Antibody variants against an IraD/Gp25-like protein

The target was an IraD/Gp25-like domain-containing protein from Gammaproteobacteria: MQGMNNETGKVIDSVSHLKQSIIDIITTPIGSRVMRRDYGCGLFSLIDSPVNATLIAGIRTSVIEALDRYEPRVKVRKVEVNSIESGVISISLEALYLLENRMFTLEDLKVEQR

The starting antibody Fv, numbered sequentially along its heavy (H:) and light (L:) chains, was: VH: QVQLQESGAELVRPGASVKLSCKASGYTVTRYIMNWVKQRPGQGLEWIGNIYPDYGNINYNQKFKDKATLTVDKSSNTAYIQLSSPTSEDSAVYYCTREGTILDYWGQGTTLTVSA VL: DIQLTQSPALMSASPGEKVTMTCSASSSVDDAYWYQQKPRSSPKPWIYLTDELASGVPARFSGSGSGTSYSLTISSMEAEDAATYYCQQDYNLTSTFGGGTKLELK

The two are predicted to dock like this:
């Protein structure tokens, strides 16, 4: 069900569509959408905190909670915080696409503090 | 706010089929996997099965395959478990629980008592 | 079916003591999930993906493990931690719970 723009494109693109949804959820601060003020990720409230193990754990939890709430087609299998530098957080994740029982990854997703 | 509201306590005679309900609010029940879990008094948690309505997937613990039937009604946003030919071994609390990365929301439990 | 064996079935700890309980699987699983249950209450998610704390869980809790062996540790027992803890696995989108470890305040 992925390809450029037909049946094959849909097969290849099903994971691409999931990745786009995940990126949108994680990069949207909670309260920033006028029509959906609860939509988004809570990690943005953590960005002012000192970098330590507690912050990293909080970022992971915020990502997982956001995806569980807004992207039910996947189950999160791993969230890794790659770096936190100069207001930019780099995240990689592994997730299971439930319909196809297929693992996929999203690497080096950069989330910027504004 | 996500909530799972289960039906009230049931007292049934052996052999009389029973159907327990779990009404979801705060989300669309068909978009998530719904699990059912049994707990006998003083005993641990026992997974019965799950149902993923949007994909038509139903999985059962082998122990419950001929005992339980899981269904979902989208129009009422309600999940159901039907227990066939209940015996005293089926007397327990039955939980519905939604599956995210973990079983994140649980109903309050329905006590089923199968009389002698 | 994968079987989970929790040990011990019952334990006691005084305030401030370190507590460790285990969950053993009959064959390898990817992760363990933990639930806390208090009397007359539904289970609560506690630890997921082996070592991630659920929201609101105190930092004194931790999880670890891989393969067939997993554990839940409380670094310093508090009265509110008295409860029954269940481990779970969800390999192949099916599920198994352990028999539970009942933790009592001494």
């Amino acid at each position: 069900m992925q390809g450029m723009n037909n049946e094959t494109g849909k097969v290849i693109d099903s994971v691409s569509h999931l990745k786009q949804s995940i990126i949108d959820i994680i990069t949207t601060p909670i309260g920033s959408r006028v029509m959906r003020r609860d939509y988004g990720c809570g990690l943005f409230s953590l960005i002012d905190s000192p970098v330590n193990a507690t912050l990293i754990a909080g970022i992971r939890t915020s990502v997982i909670e956001a995806l569980d709430r807004y992207e039910p087609r996947v189950k999160v299998r791993k969230v890794e915080v790659n770096s936190i530098e100069s207001g930019v957080i780099s995240i990689s994740l592994e997730a299971l696409y439930l319909l196809e029982n297929r693992m996929f990854t999203l690497e080096d997703l950069k989330v910027e503090q504004r | 706010q996500v909530q799972l509201q289960e039906s009230g306590a049931e007292l049934v005679r052996p052999g009389a089929s029973v159907k327990l309900s779990c009404k979801a609010s705060g989300y669309t029940v068909t978009r998530y996997i719904m699990n059912w879990v049994k707990q006998r008094p003083g005993q641990g948690l026992e997974w019965i099965g799950n149902i993923y309505p949007d994909y038509g997937n139903i999985n059962y613990n082998q122990k419950f395959k001929d005992k339980a039937t899981l269904t979902v009604d989208k129009s009422s946003n309600t999940a159901y478990i039907q227990l066939s030919s209940p015996t005293s071994e089926d007397s327990a609390v039955y939980y519905c629980t939604r599956e995210g990365t973990i079983l994140d929301y649980w109903g309050q439990g329905t006590t089923l008592t199968v009389s002698a | 079916d994968i079987q989970l064996t929790q040990s011990p079935a019952l334990m006691s700890a005084s305030p401030g003591e370190k507590v460790t309980m285990t969950c053993s699987a009959s064959s390898s699983v990817d992760d363990a999930y933990w639930y806390q249950q208090k009397p007359r209450s539904s289970p609560k998610p506690w630890i997921y993906l082996t070592d991630e704390l659920a929201s609101g869980v105190p930092a004194r809790f931790s999880g670890s493990g891989s393969g067939t062996s997993y554990s839940l540790t409380i670094s310093s027992m508090e009265a509110e931690d008295a409860a029954t803890y269940y481990c779970q696995q969800d390999y192949n989108l099916t599920s198994t719970f352990g028999g539970g470890t009942k933790l009592e305040l001494k």

All structures and outcomes here were computed predictions, not laboratory measurements.

The first variant changed H:threonine 101 to serine and L:tyrosine 48 to phenylalanine, and it ranked far worse than the start. In CDR-H3, H:Thr101 had nestled against the target's Ile64 and Val76 (target residues carry no prefix), hydrogen bonding to Asp68 and the Val76 backbone. L:Tyr48, in the framework, also leaned on Ile64. The variant could not be placed reliably, so the loss of a methyl and of a hydroxyl could not be judged separately.

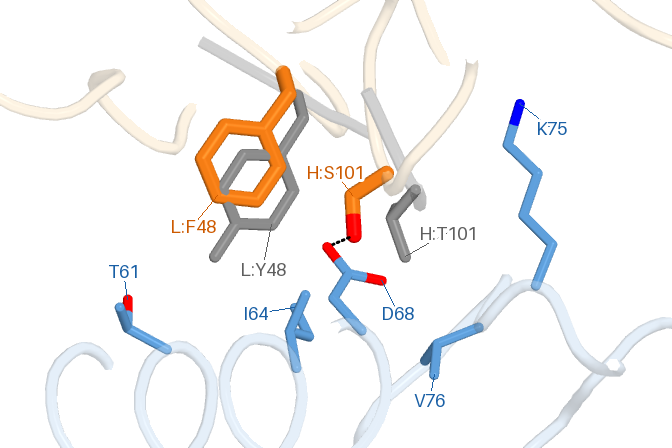
H:Thr101 to serine and L:Tyr48 to phenylalanine near Ile64, Asp68 and Val76, with old side chains gray, new ones orange and target residues blue. These views use one predicted model apiece and draw its polar contacts as dashes; the discussion ignores those that don't recur across predictions.

Changing H:threonine 101 to isoleucine alone had a strongly negative predicted effect, again leaving no trustworthy complex. Isoleucine keeps the branching but is larger and cannot hydrogen bond through its side chain. The site probably needed threonine's compact mix of polar and nonpolar groups.

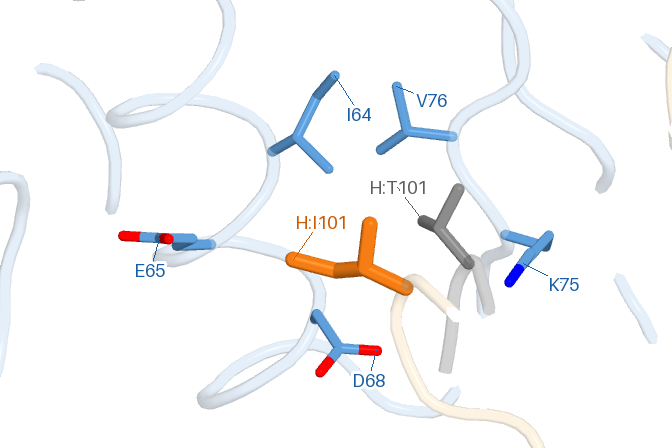
H:Thr101 to isoleucine beside Ile64, Asp68 and Val76.

With H:tyrosine 32 to serine and H:tyrosine 55 to histidine, the antibody was predicted to bind more weakly. H:Tyr32 in CDR-H1 had hydrogen bonded to the backbone of Asp68 and Arg69 and rested on Pro72, whereas the short serine only grazed Pro72. In CDR-H2, histidine preserved the contact with Leu99, but nearby H:Tyr52 came away from Leu98.

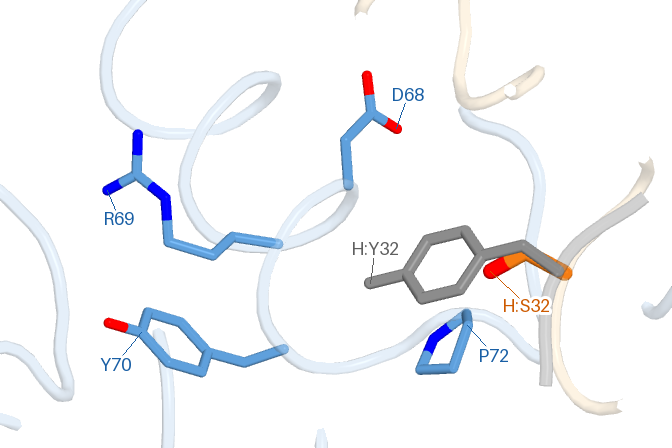
H:Tyr32 to serine near Asp68, Arg69 and Pro72.

Taking H:tyrosine 52 to phenylalanine and H:tyrosine 55 to phenylalanine left the ranking about level. H:Phe52 gave up a hydrogen bond to the Pro72 backbone but stayed on Leu98, while H:Phe55 touched both Leu98 and Leu99. Against these leucines, hydrophobic surface seemed to matter more than the hydroxyls.

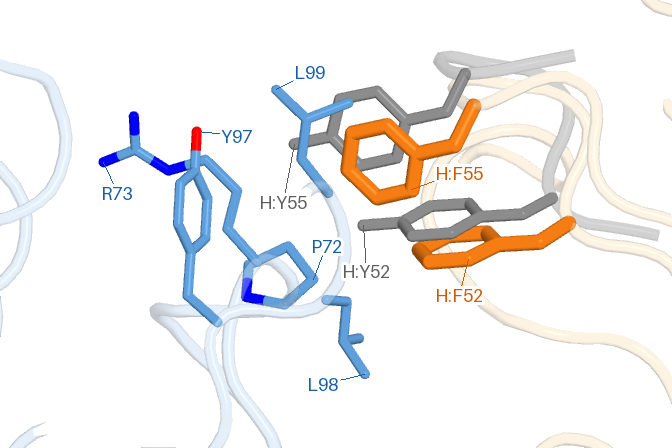
H:Tyr52 and H:Tyr55 to phenylalanine near Pro72, Leu98 and Leu99.

The pairing of H:arginine 31 to phenylalanine with H:tyrosine 55 to isoleucine ranked worse. Each new side chain kept its predecessor's partner, Pro72 and Leu99 respectively. H:Tyr52 again lost Leu98, but the contacts did not show which change was responsible.

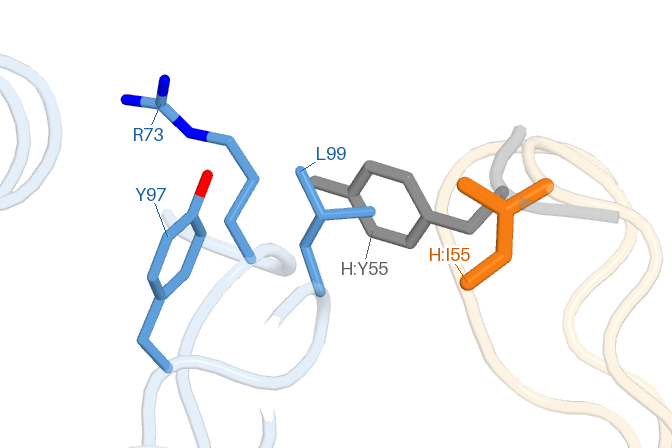
H:Tyr55 to isoleucine near Arg73, Tyr97 and Leu99.

Changing L:tyrosine 91 to glutamate, in CDR-L3, made binding more likely by the model, and this became the working design. Neither residue touched the target consistently, and L:Ser55 lost its hydrogen bond to Glu65, so the contacts did not explain the gain. Extra negative charge may have suited the basic Lys75 and Arg77, which neighbouring L:Asp90 engaged.

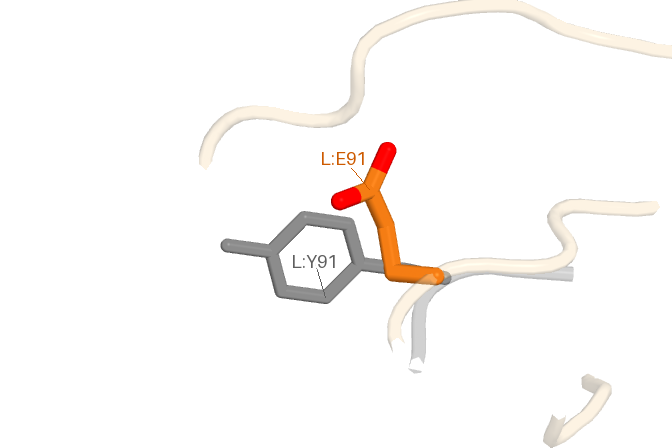
L:Tyr91 to glutamate, with no target residue close enough to draw.

Together, H:tyrosine 32 to proline and H:glycine 100 to leucine were expected to hurt badly, and no reliable binding geometry emerged. Proline could not supply the tyrosine's hydrogen bonds to the target backbone. Leucine added bulk in CDR-H3 where glycine had just brushed Asp68 and Lys75. Either could have disrupted the fit.

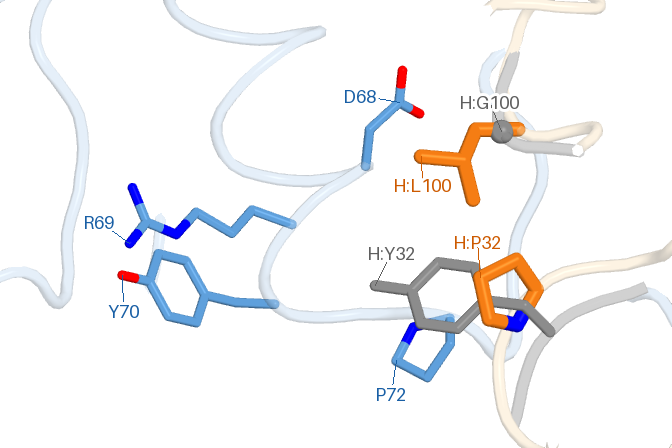
H:Tyr32 to proline and H:Gly100 to leucine near Asp68, Arg69 and Pro72.

On its own, H:tyrosine 55 to histidine ranked much like the working design. The smaller ring still lay against Leu99, which pointed to H:Ser32 as the likelier liability in the earlier pair.

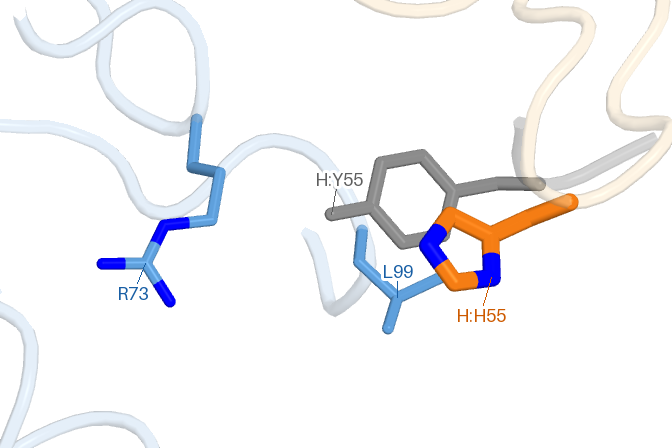
H:Tyr55 to histidine near Arg73 and Leu99.

For H:tyrosine 55 to isoleucine alone, the predicted effect was neutral, and it was not kept here. Leu99 accepted an aliphatic partner as readily as a ring. That cast suspicion on H:Phe31 in the earlier pair, although it was never tested alone.

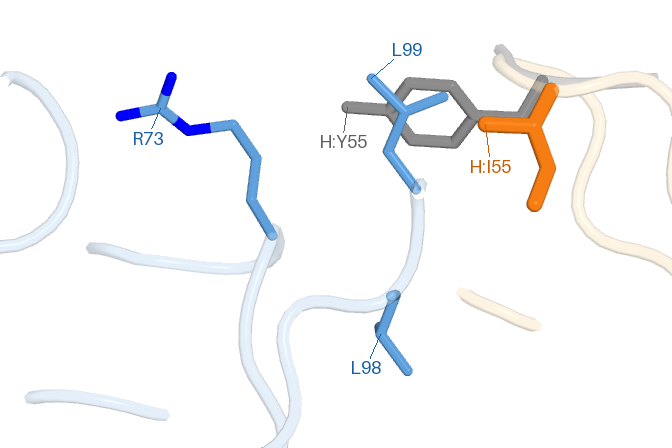
H:Tyr55 to isoleucine near Arg73, Leu98 and Leu99.

Changing L:serine 55 to lysine, in CDR-L2, made no real difference to the ranking. Lysine might have paired with Glu65, but like serine it only skimmed that residue. Elsewhere, H:Thr101 lost its packing against Val76.

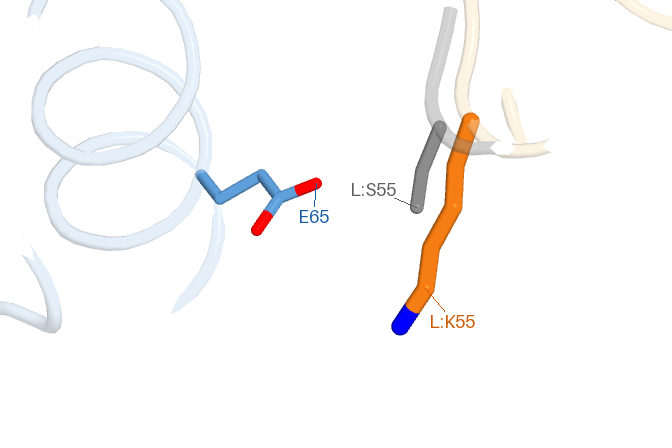
L:Ser55 to lysine near Glu65.

The variant with H:arginine 98 to threonine was far less likely to bind, by the model. The arginine, at the base of CDR-H3, had only marginal contact with Asp68, and threonine had no stable contact at all. H:Thr101 even regained its bond to the Val76 backbone, so contacts were a poor guide. The arginine may have supported the loop or offset the repulsion between H:Asp104 and Asp68.

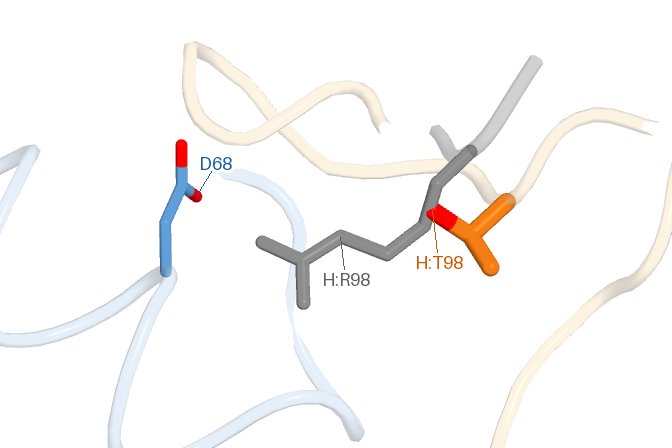
H:Arg98 to threonine near Asp68.

Combining H:isoleucine 102 to tyrosine with L:aspartate 31 to asparagine had a positive predicted effect, and both entered the working design. H:Tyr102 lightly touched Asp68, where isoleucine had made no lasting contact. In CDR-L1, the aspartate had scarcely met Arg77, but asparagine hydrogen bonded to its backbone. H:Thr101 bonded to the Val76 backbone, L:Leu49 reached Ile64, and L:Asp51 formed a salt bridge with Arg60. The interface appeared to settle broadly, and neither change could be credited alone.

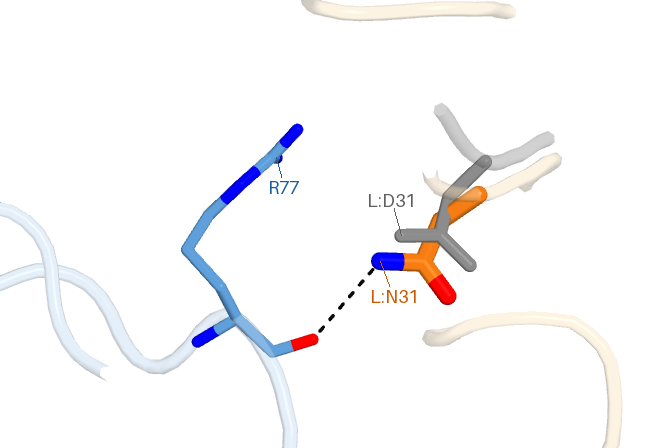
L:Asp31 to asparagine beside Arg77.

With H:tyrosine 55 to isoleucine and L:glutamate 52 to leucine, the antibody was predicted to bind more tightly, and both were carried forward. H:Ile55 stayed on Leu99. In CDR-L2, leucine surrendered the glutamate's salt bridge to Arg60 and hydrogen bond to Thr61, lying instead against helical Ala57 and Arg60. L:Leu93 moved from Asn101 to Leu98, while L:Leu49 and the H:Thr101 hydrogen bond released Val76. Since H:Ile55 had been neutral in an earlier background, L:Leu52 was the likelier contributor, perhaps adding hydrophobic cover where L:Asp51 already met the arginine's charge.

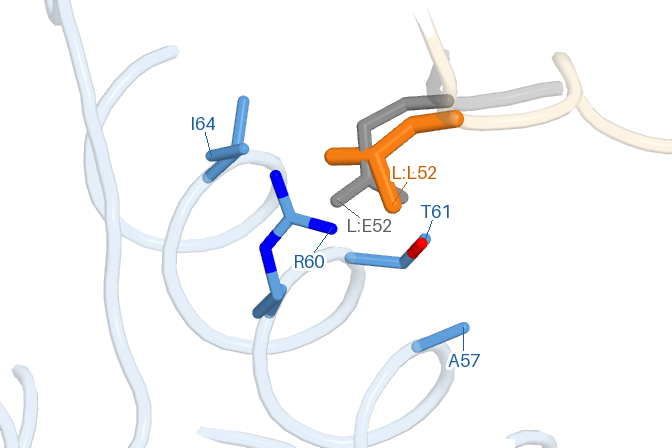
L:Glu52 to leucine near Ala57, Arg60 and Thr61.

The ranking held steady for H:arginine 31 to glutamine with L:asparagine 31 to tryptophan. Glutamine remained on Pro72. Tryptophan kept the bond to the Arg77 backbone and spread over Arg77 and Lys78, but H:Thr101 slipped off Val76 and L:Leu49 off Ile64, possibly cancelling any benefit.

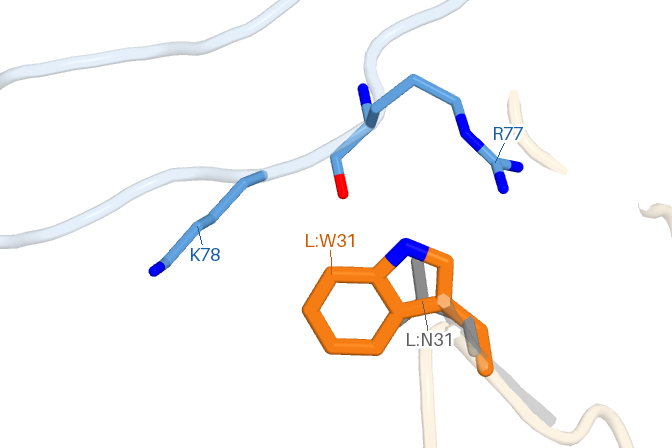
L:Asn31 to tryptophan beside Arg77 and Lys78.

Changing H:arginine 31 to glutamate and H:glycine 100 to alanine was expected neither to help nor to hurt. Glutamate still rested on Pro72, suggesting that positive charge was dispensable there. Alanine's methyl fitted against Asp68, while H:Tyr32 lost its bond to the Arg69 backbone.

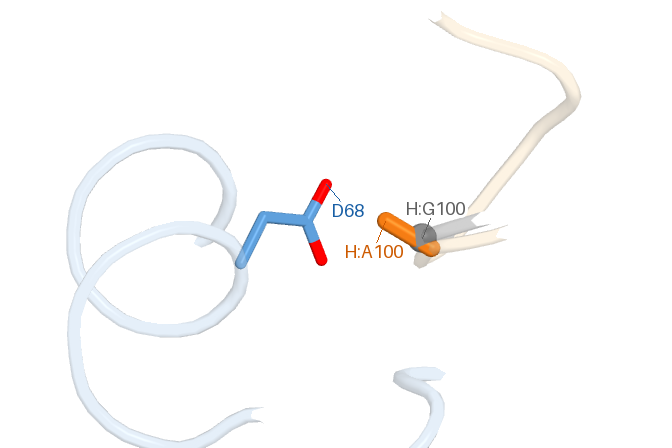
H:Gly100 to alanine beside Asp68.

The single change of L:asparagine 31 to tyrosine ranked about the same. Like tryptophan, it retained the backbone bond and leaned on Arg77, with the same losses at Val76 and Ile64, although H:Tyr52 picked up Leu99. An aromatic ring here seemed merely to redistribute the packing.

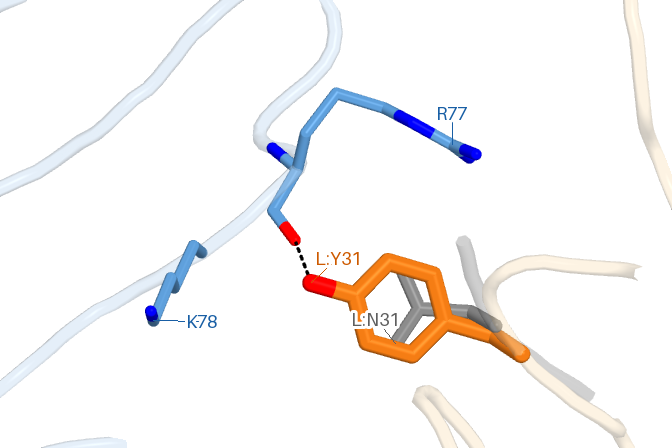
L:Asn31 to tyrosine beside Arg77 and Lys78.

Changing H:proline 53 to alanine and L:alanine 32 to valine left predicted binding essentially unchanged. These CDR-H2 and CDR-L1 positions had no persistent target contact before or after.

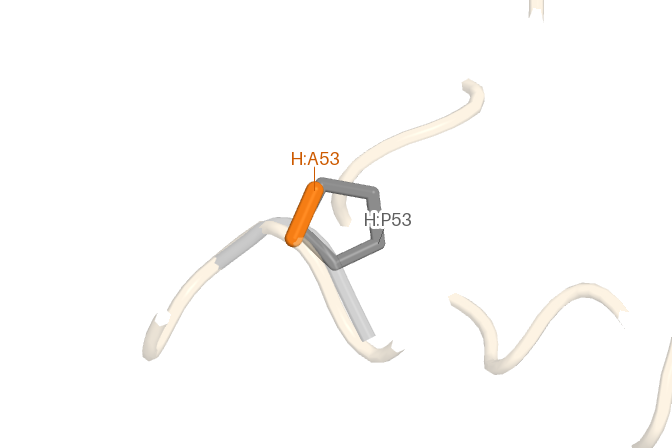
H:Pro53 to alanine, with no target residue close enough to draw.

The best design overall carried H:Ile55, H:Tyr102, L:Asn31, L:Leu52 and L:Glu91. It ranked far better than the start and had a confidently predicted interface, in which L:Glu91 now formed a salt bridge with Arg77.

Its sequence was: VH: QVQLQESGAELVRPGASVKLSCKASGYTVTRYIMNWVKQRPGQGLEWIGNIYPDIGNINYNQKFKDKATLTVDKSSNTAYIQLSSPTSEDSAVYYCTREGTYLDYWGQGTTLTVSA VL: DIQLTQSPALMSASPGEKVTMTCSASSSVDNAYWYQQKPRSSPKPWIYLTDLLASGVPARFSGSGSGTSYSLTISSMEAEDAATYYCQQDENLTSTFGGGTKLELK

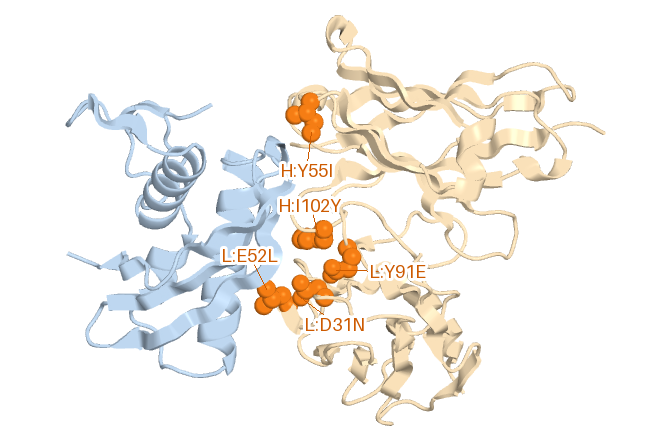
The final complex, with the target pale blue, the antibody pale orange and side chains differing from the start as orange spheres.

The predictions favored a small, branched, hydroxyl-bearing threonine at H:101 against Ile64 and Asp68, arginine at H:98, and tyrosine at H:32 to reach the target backbone near Pro72. Basic Lys75 and Arg77 were met by acids at H:99, L:30, L:90 and L:91, with hydrogen bonds to Arg77 from L:Asn31 and L:Tyr33. Leu98 and Leu99 suited nonpolar contact from H:33, H:52, H:55 and L:93, with considerable freedom at H:55. Along the helix, L:Tyr48 and L:Leu49 covered Ile64, and the preferred arrangement at Arg60 was an acid at L:51 beside leucine at L:52. The model argued against replacing H:Thr101 or H:Arg98 and, less certainly because these came in pairs, against shortening H:32, bulk beyond alanine at H:100, or phenylalanine at H:31.